A glycine sits partway along a surface helix of the ethyl tert-butyl ether degradation protein EthD, from Pseudomonadota, leaving a gap among the side chains. Our starting design, a 78-residue helical minibinder, lies across this helix and the neighbouring strands. Every structure and binding effect here is a computational prediction, with no experimental measurement behind it.

Target: MGTPVILASAYYPYSAGARFDFDYYRQQHLTMVHRLLSPYGLLRSEVVRGLPSPDGNSPRYLAVGLLHFADPQRLADGLAAHGAEILADVSNYTDLSPDIQFAEVLP

Starting binder: DELAAALDAIERAFENRQYRQFLSLARYMAAHSGYDAVIALLRAASGSRDRRIREFGRALLEVFEELRENRRRRHRDQ

Backbone model:
Amino acid sequence: MGTPVILASAYYPYSAGARFDFDYYRQQHLTMVHRLLSPYGLLRSEVVRGLPSPDGNSPRYLAVGLLHFADPQRLADGLAAHGAEILADVSNYTDLSPDIQFAEVLP
Amino acid sequence: DELAAALDAIERAFENRQYRQFLSLARYMAAHSGYDAVIALLRAASGSRDRRIREFGRALLEVFEELRENRRRRHRDQ
């Protein structure tokens, strides 16, 4: 690859009693995301469930969604074409609003 | 940069947490593609089945089209 891999991370803040439907996310949301964004360089996806902090407190994040993209410009094009539809699906699996970060994966 | 500052000002004016994630996408696009990409996202949002996303897109589309035109005019006049 001649361009940096971009990691788009969606951090879902822990909130007591908050709903996060991991089965919907894995089976429906990510399926849609791959369908819409694979033409724009989506390489792979993950979701992780937060574990309790080492000191026993609740995790900082209930869940983190991770999307790897081959190219920063193609990602921007994909978001222009499909970003609104992808974000509209969030309420189907959670009432949380994720904090989204884009980062360059370092070698 | 002017576009990034405009997005920051809009986030402060629209303290709706669901729209923060939308603005995060717009900031990424502004950094890599400029006004045209942000306007494309807002135009797509204006047609969304999700009422909140649709209202966000419709509220801001004309604003960002005007910001782009104002920037274009300043550059032509210099």
């Amino acid at each position: 690859m001649g361009t940096p891999v971009i990691l788009a991370s969606a951090y879902y803040p822990y909130s007591a009693g908050a709903r996060f439907d991991f089965d919907y996310y894995r089976q429906q949301h990510l399926t849609m995301v791959h369908r819409l964004l694979s033409p724009y360089g989506l390489l792979r996806s993950e979701v992780v469930r937060g574990l309790p902090s080492p000191d026993g407190n609740s995790p900082r994040y209930l869940a983190v969604g991770l999307l790897h993209f081959a190219d920063p410009q193609r990602l921007a094009d994909g978001l222009a074409a499909h970003g609104a539809e992808i974000l509209a699906d969030v309420s189907n699996y959670t009432d949380l609003s994720p904090d989204i970060q884009f980062a360059e994966v370092l070698p | 940069d002017e576009l990034a500052a405009a997005l920051d000002a809009i986030e402060r004016a629209f303290e709706n947490r669901q729209y923060r994630q939308f603005l995060s996408l717009a900031r990424y696009m502004a950094a890599h593609s400029g006004y045209d990409a942000v306007i494309a996202l807002l135009r797509a949002a204006s047609g969304s089945r999700d009422r909140r996303i649709r209202e966000f897109g419709r509220a801001l589309l004309e604003v960002f089209e005007e910001l782009r035109e104002n920037r274009r005019r300043r550059h032509r006049d210099q």

All substitutions are in the binder, and each round is compared with the running best.

Problem: Binder Leu41, in the third helix, rests against that glycine, target Gly83. Does L41Q gain or lose affinity?

Solution: It is predicted to lose a great deal, and no reliable bound arrangement emerges. This shallow patch probably suits a hydrophobic side chain better than an amide that must shed water.

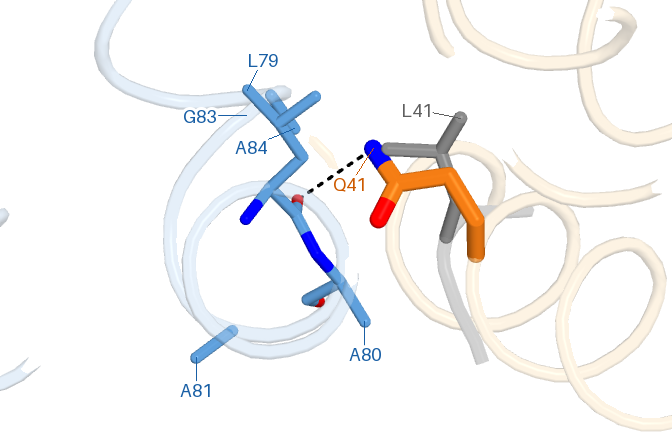
L41Q near target Ala80, Gly83 and Ala84, with the old side chain gray, the new one orange and the target blue. Each close-up shows one of several predicted models, with close polar atoms joined by dashes; the text follows the consensus of the predictions, so the two can differ.

Problem: In the binder's second helix, Gln18 grazes target Ser97 and Met29 meets Leu79 and Ala80. Is Q18L with M29V a gain-of-binding variant?

Solution: Yes, predicted binding improves, and both are carried forward. Each keeps its partners, while binder His32 reaches target Pro72 and Ala76 and binder Ser33 hydrogen-bonds to Asp77. The shorter valine may let the helix settle closer, though neither substitution is tested alone.

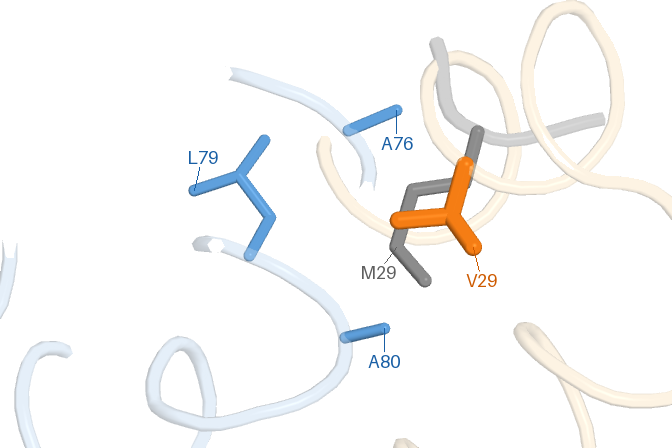
M29V beside target Ala76, Leu79 and Ala80.

Problem: Binder Ala45, in the third helix, only brushes target Ala84. Can we order A45L without worrying about binding?

Solution: No, binding is expected to drop. Leucine presses against Ala84, but binder Leu25 loses target Gly83 and binder Asp50 loses Ala88. The extra bulk may wedge the helices apart.

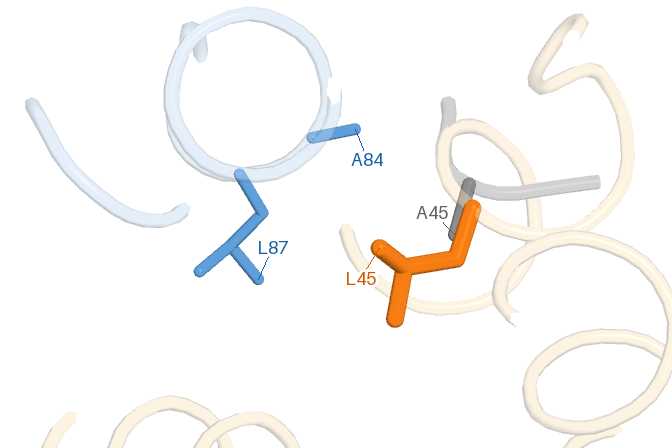
A45L beside target Ala84 and Leu87.

Problem: Binder Ser33 hydrogen-bonds to target Gln73 and Asp77, and loop residue Arg49 skims Ala88, Asp89 and Asn92. How does S33A with R49F change binding?

Solution: Predicted binding stays about level, so neither is kept. Alanine gives up the hydrogen bonds, and phenylalanine finds no lasting partner. These edge contacts may be worth little because water competes for them.

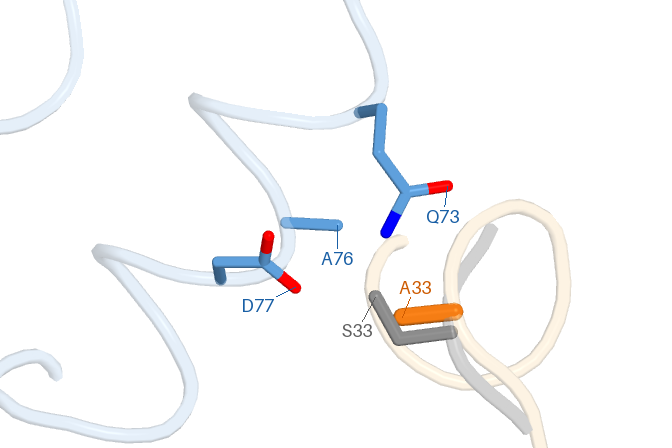
S33A near target Gln73, Ala76 and Asp77.

Problem: Binder Gln21 lies against target Leu87 and Pro98, and Leu41 now covers Ala80 and Gly83. Does Q21V with L41T gain or lose affinity?

Solution: It loses heavily in the prediction. Valine adds target Ile100, but threonine hardly reaches Ala80, and binder His32 and Ser33 lose hydrogen bonds. Uncovering Gly83 is a plausible cause, although valine may contribute.

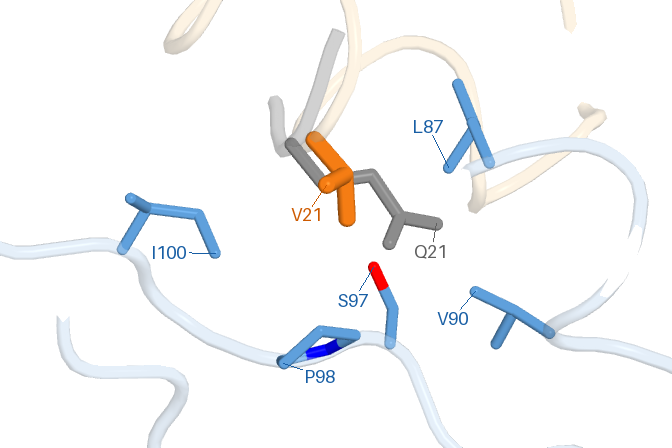
Q21V among target Leu87, Pro98 and Ile100.

Problem: Binder Gln21 touches target Leu87 and Pro98, and Ser24 touches Ile100. Should Q21K with S24Y count as a gain of binding?

Solution: No, modelled binding falls. Lysine forms a salt bridge with target Asp99, and the new residues hydrogen-bond to the backbones of Pro98 and Phe102. Yet binder Leu25 leaves target Gly83 and binder Tyr28 leaves Leu79, suggesting that the new bonds come at the expense of central packing.

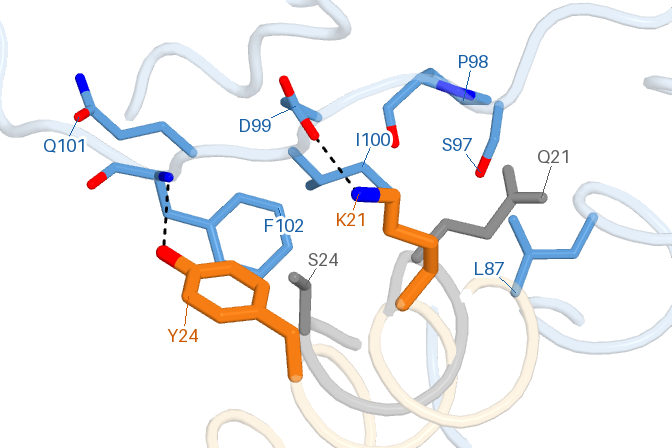
Q21K and S24Y along target Pro98, Asp99, Ile100 and Phe102.

Problem: Binder Phe22 contacts target Leu87. Tyr28 nestles among target Pro72, Leu75, Ala76, Leu79 and Phe102, hydrogen-bonding to the Pro72 backbone. Is F22I with Y28W safe to order?

Solution: Yes, predicted binding holds steady, though the running best stays. Isoleucine retains Leu87, and tryptophan preserves the tyrosine's contacts while reaching target Ile6. The pocket apparently has room for a larger ring.

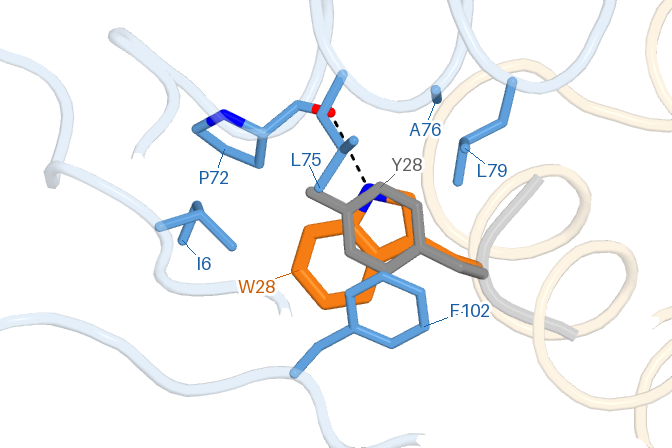
Y28W amid target Ile6, Pro72, Leu75, Leu79 and Phe102.

Problem: Binder Phe22 leans on target Leu87, and Leu41 on Ala80 and Gly83. What does F22V with L41G do to binding?

Solution: It sharply erodes computed binding. Valine still meets Leu87, but glycine leaves Gly83 bare, and binder Ser24 loses target Ile100. Both substitutions remove hydrophobic bulk, and glycine may also loosen its helix.

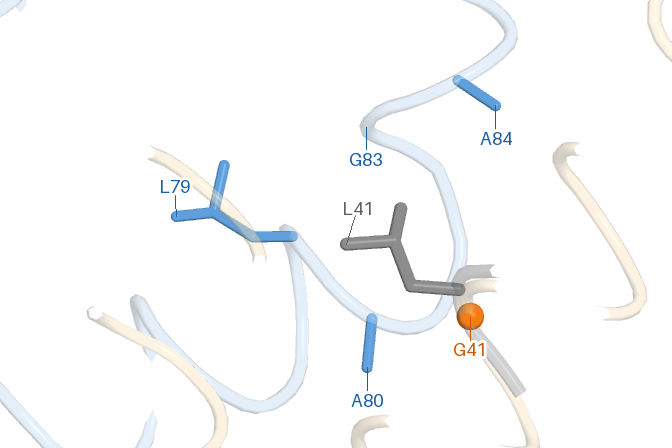
L41G opposite target Ala80, Gly83 and Ala84.

Problem: Binder Ser24 touches target Ile100, Tyr28 fills the pocket by Phe102, and Arg49 and Arg52 lightly brush Ala88 and Ser91, respectively. Do S24A, Y28K, R49Q and R52K together gain or lose affinity?

Solution: Predicted affinity falls steeply, with no dependable placement on the target. Lysine's charge in a hydrophobic pocket is the chief suspect, but the combination cannot establish that.

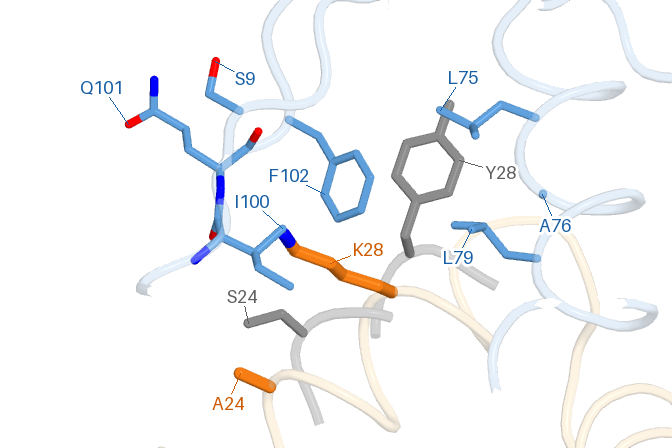
Y28K and S24A, laid onto the earlier design's pose, near target Leu75, Leu79, Ile100 and Phe102.

Problem: Binder Gln21 sits by target Leu87 and Pro98, and Leu41 by Ala80 and Gly83. Is Q21A with L41F a gain-of-binding variant?

Solution: Yes, it gains in the prediction and becomes the running best. Phenylalanine spans target Ala80, Gly83 and Ala84, alanine meets Ile100, and binder Leu18 reaches Leu87. A flat ring plausibly fits the space above glycine, though the alanine may share the credit.

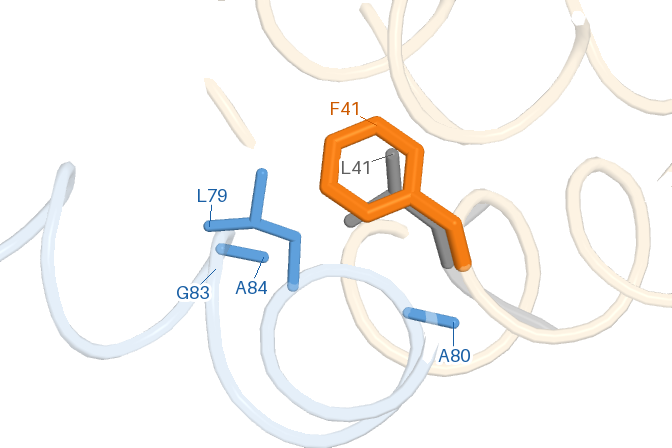
L41F over target Ala80, Gly83 and Ala84.

Problem: Binder Ser24 contacts target Ile100, while His32 rests on Pro72 and hydrogen-bonds through its backbone to Gln73. Can we order S24T with H32F without losing binding?

Solution: Yes, binding is expected to hold, but neither is adopted. Threonine adds target Phe102, and phenylalanine reproduces the histidine's contacts. The swap may be easy because a backbone bond needs no particular side chain.

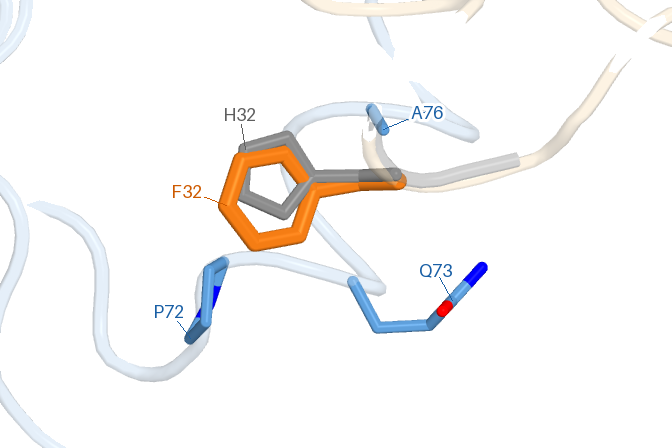
H32F beside target Pro72, Gln73 and Ala76.

Problem: Binder Phe22 meets target Leu87, and Ala45 grazes Ala84. How does F22L with A45I affect binding?

Solution: Predicted binding suffers badly. Leucine keeps Leu87 and isoleucine presses on Ala84, but binder Leu18, Leu25 and Val29 lose target Leu87, Gly83 and Ala80, respectively. As with A45L, crowding seems likely, perhaps compounded by the change at 22.

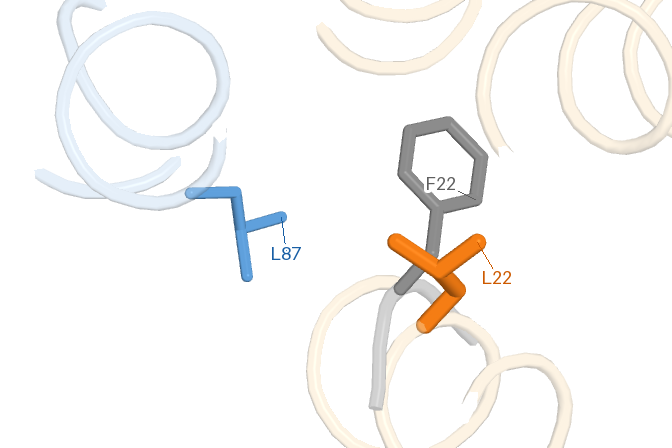
F22L against target Leu87.

Problem: Binder Asp1 and Ile10 have no lasting target partners, Arg17 lies against target Ser97, and Tyr28 occupies the pocket, bonded to the Pro72 backbone. Do D1S, I10K, R17P and Y28F together gain or lose affinity?

Solution: They gain predicted affinity, and all are carried forward. Ser1 and Lys10 stay clear of the target, Pro17 only skims Ser97, and Phe28 keeps the pocket contacts without the hydrogen bond. That bond appears dispensable, but the contacts do not explain the gain.

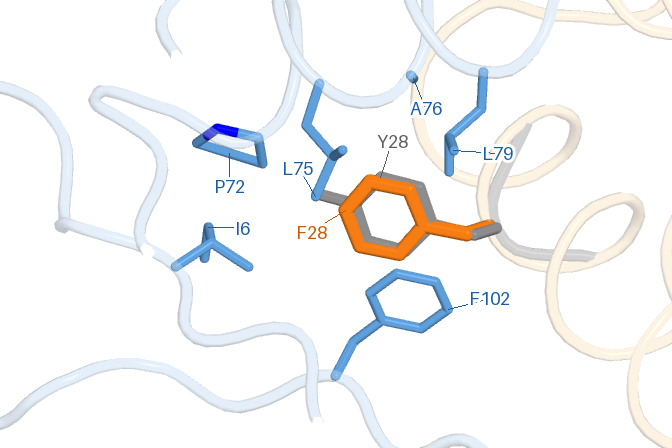
Y28F among target Pro72, Leu75, Leu79 and Phe102.

Problem: Binder Phe22 touches target Leu87, and Arg49 now lies on Ala88 and forms a salt bridge with Asp89. Does F22Y with R49F qualify as a gain of binding?

Solution: No, the predicted loss is large. Tyrosine retains Leu87, but Phe49 has no stable contact, and binder Leu18 and Phe28 lose target Leu87 and Leu79, respectively. R49F was tolerated alongside S33A, so either the new hydroxyl is unwelcome or the salt bridge matters in this design.

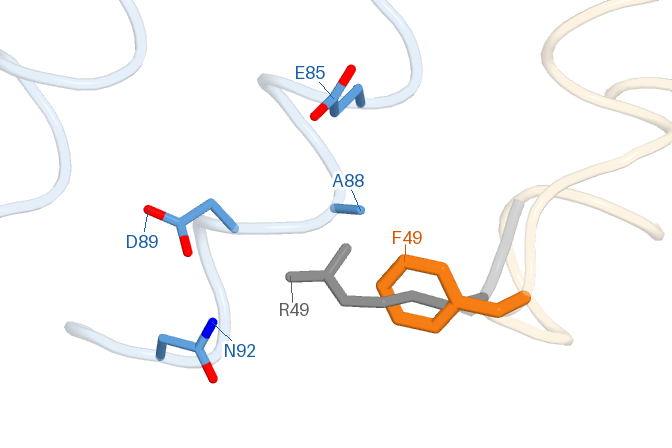
R49F near target Ala88, Asp89 and Asn92.

Problem: Binder Ser24 meets target Ile100, Phe28 fills the pocket, Ser33 bonds to Gln73 and Asp77, and Phe41 covers Gly83. Can we safely order S24T, F28L, S33H and F41A together?

Solution: No, binding is expected to plunge. Threonine adds target Phe102 and histidine keeps the hydrogen bonds, but Leu28 loses Pro72 and Leu79, and Ala41 retains only Ala80. Removing both rings probably leaves their sites underfilled.

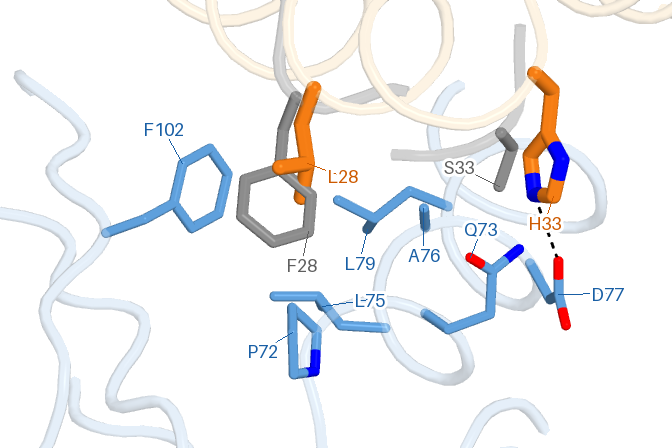
F28L and S33H near target Pro72, Gln73, Asp77 and Leu79.

Problem: Binder Leu18 contacts target Leu87 and bonds through its backbone to Ser97, while Phe41 spans Ala80, Gly83 and Ala84. What does L18A with F41H do to binding?

Solution: It weakens modelled binding. Alanine touches target Leu87 and Val90, and histidine hydrogen-bonds to the helix backbone, but binder Phe28 loses Leu79 and binder Ile53 loses Leu87. A polar ring may not repay the cost of burial here, though the smaller residue at 18 could also matter.

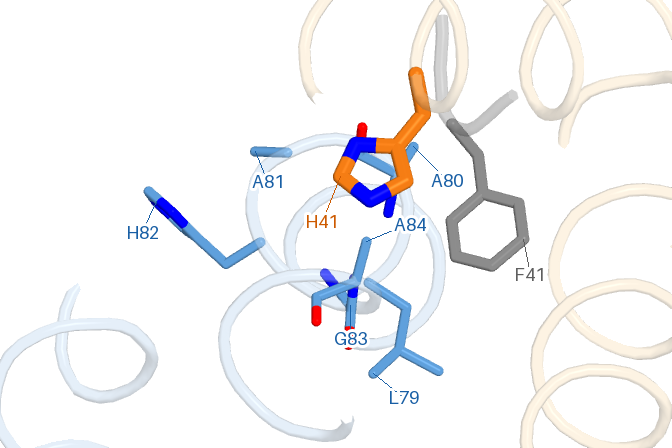
F41H along target Ala80, Gly83 and Ala84.

Problem: Binder Leu60, in the fourth helix, makes no sustained contact with the target. Does L60D gain or lose affinity?

Solution: It gains predicted affinity and is kept. Aspartate also stays off the target, while binder Phe28 reaches target Ile6 and binder Leu18 loses its bond to Ser97. The effect seems indirect, and its cause is unclear.

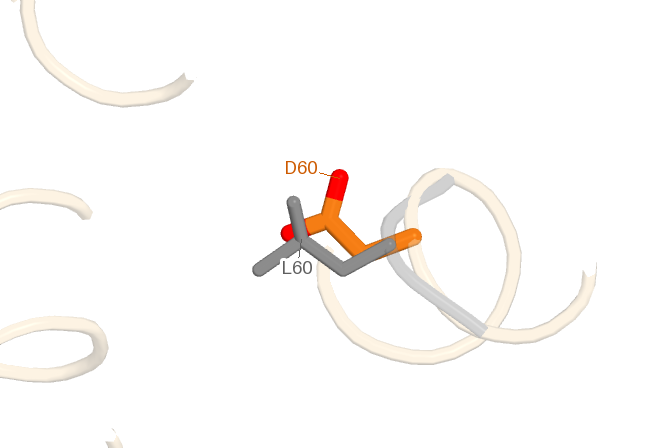
L60D, with no target residue close enough to draw.

Problem: Binder His32 engages target Pro72 and Gln73, while Ala59 lies off the interface. Is H32Y with A59I a gain-of-binding variant?

Solution: No, computed binding declines. Tyrosine keeps the same partners and isoleucine gains none, so the contacts offer no explanation.

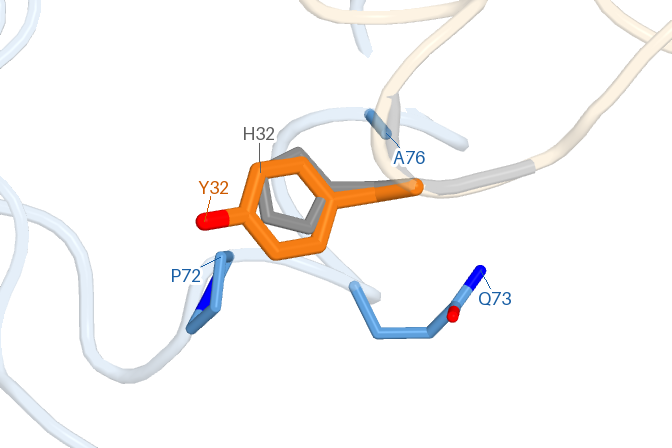
H32Y next to target Pro72, Gln73 and Ala76.

Problem: Binder Pro17 brushes target Ser97 and Pro98, and Ala40 brushes Ala80. Can we order P17V with A40T without concern for binding?

Solution: No, binding is predicted to drop. Valine sits more firmly against Ser97, and threonine still only grazes Ala80. Both are beta-branched and may suit their helices poorly, but the contacts leave this unresolved.

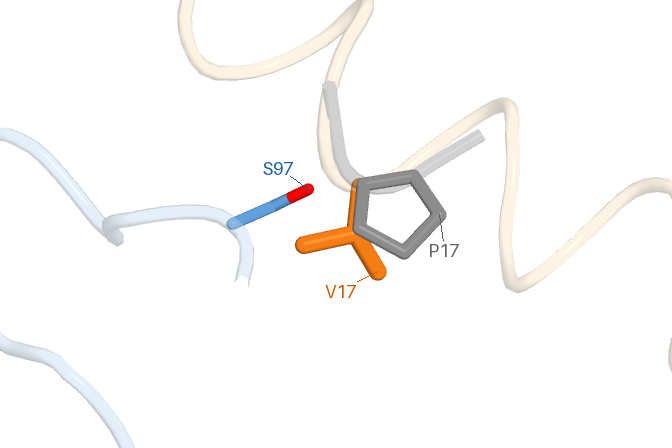
P17V beside target Ser97.

The overall best is the design reached with L60D, which also carries D1S, I10K, R17P, Q18L, Q21A, Y28F, M29V and L41F. It is predicted to bind far better than the start, with a confidently modelled interface.

Final binder: SELAAALDAKERAFENPLYRAFLSLARFVAAHSGYDAVIAFLRAASGSRDRRIREFGRADLEVFEELRENRRRRHRDQ

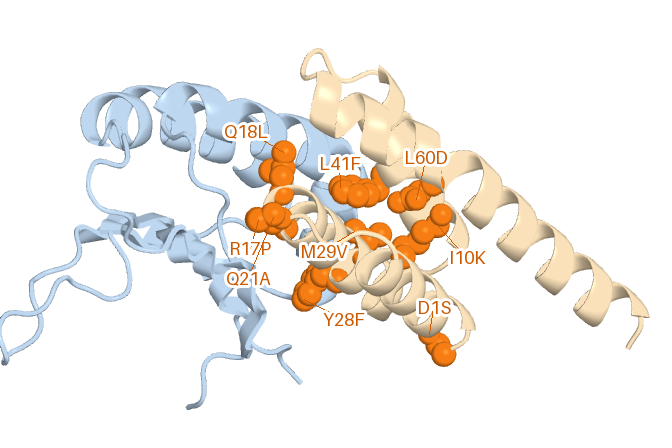
The whole final complex, with the target pale blue, the binder pale orange and side chains that differ from the start as orange spheres.

What does this target want? The predictions favor a hydrophobic face with aromatic anchors at binder positions 28 and 41. Position 28 fills the pocket lined by target Pro72, Leu75, Leu79 and Phe102, where phenylalanine, tyrosine and tryptophan all appear acceptable. Position 41 favors a large nonpolar side chain over target Gly83, with phenylalanine in the best design. Between them, binder Leu25 and Val29 cover target Leu79, while binder Leu18, Phe22 and Ile53 surround Leu87. Small residues at 21 and 24 suit target Ile100, and the side-chain hydrogen bonds at 33 seem optional.

The predictions argue against small or polar residues at 41, lysine or leucine at 28, and bulk at 45, although much of this evidence comes from combined substitutions. They also discourage new hydrogen bonds or salt bridges that come at the cost of close packing along the target's helix.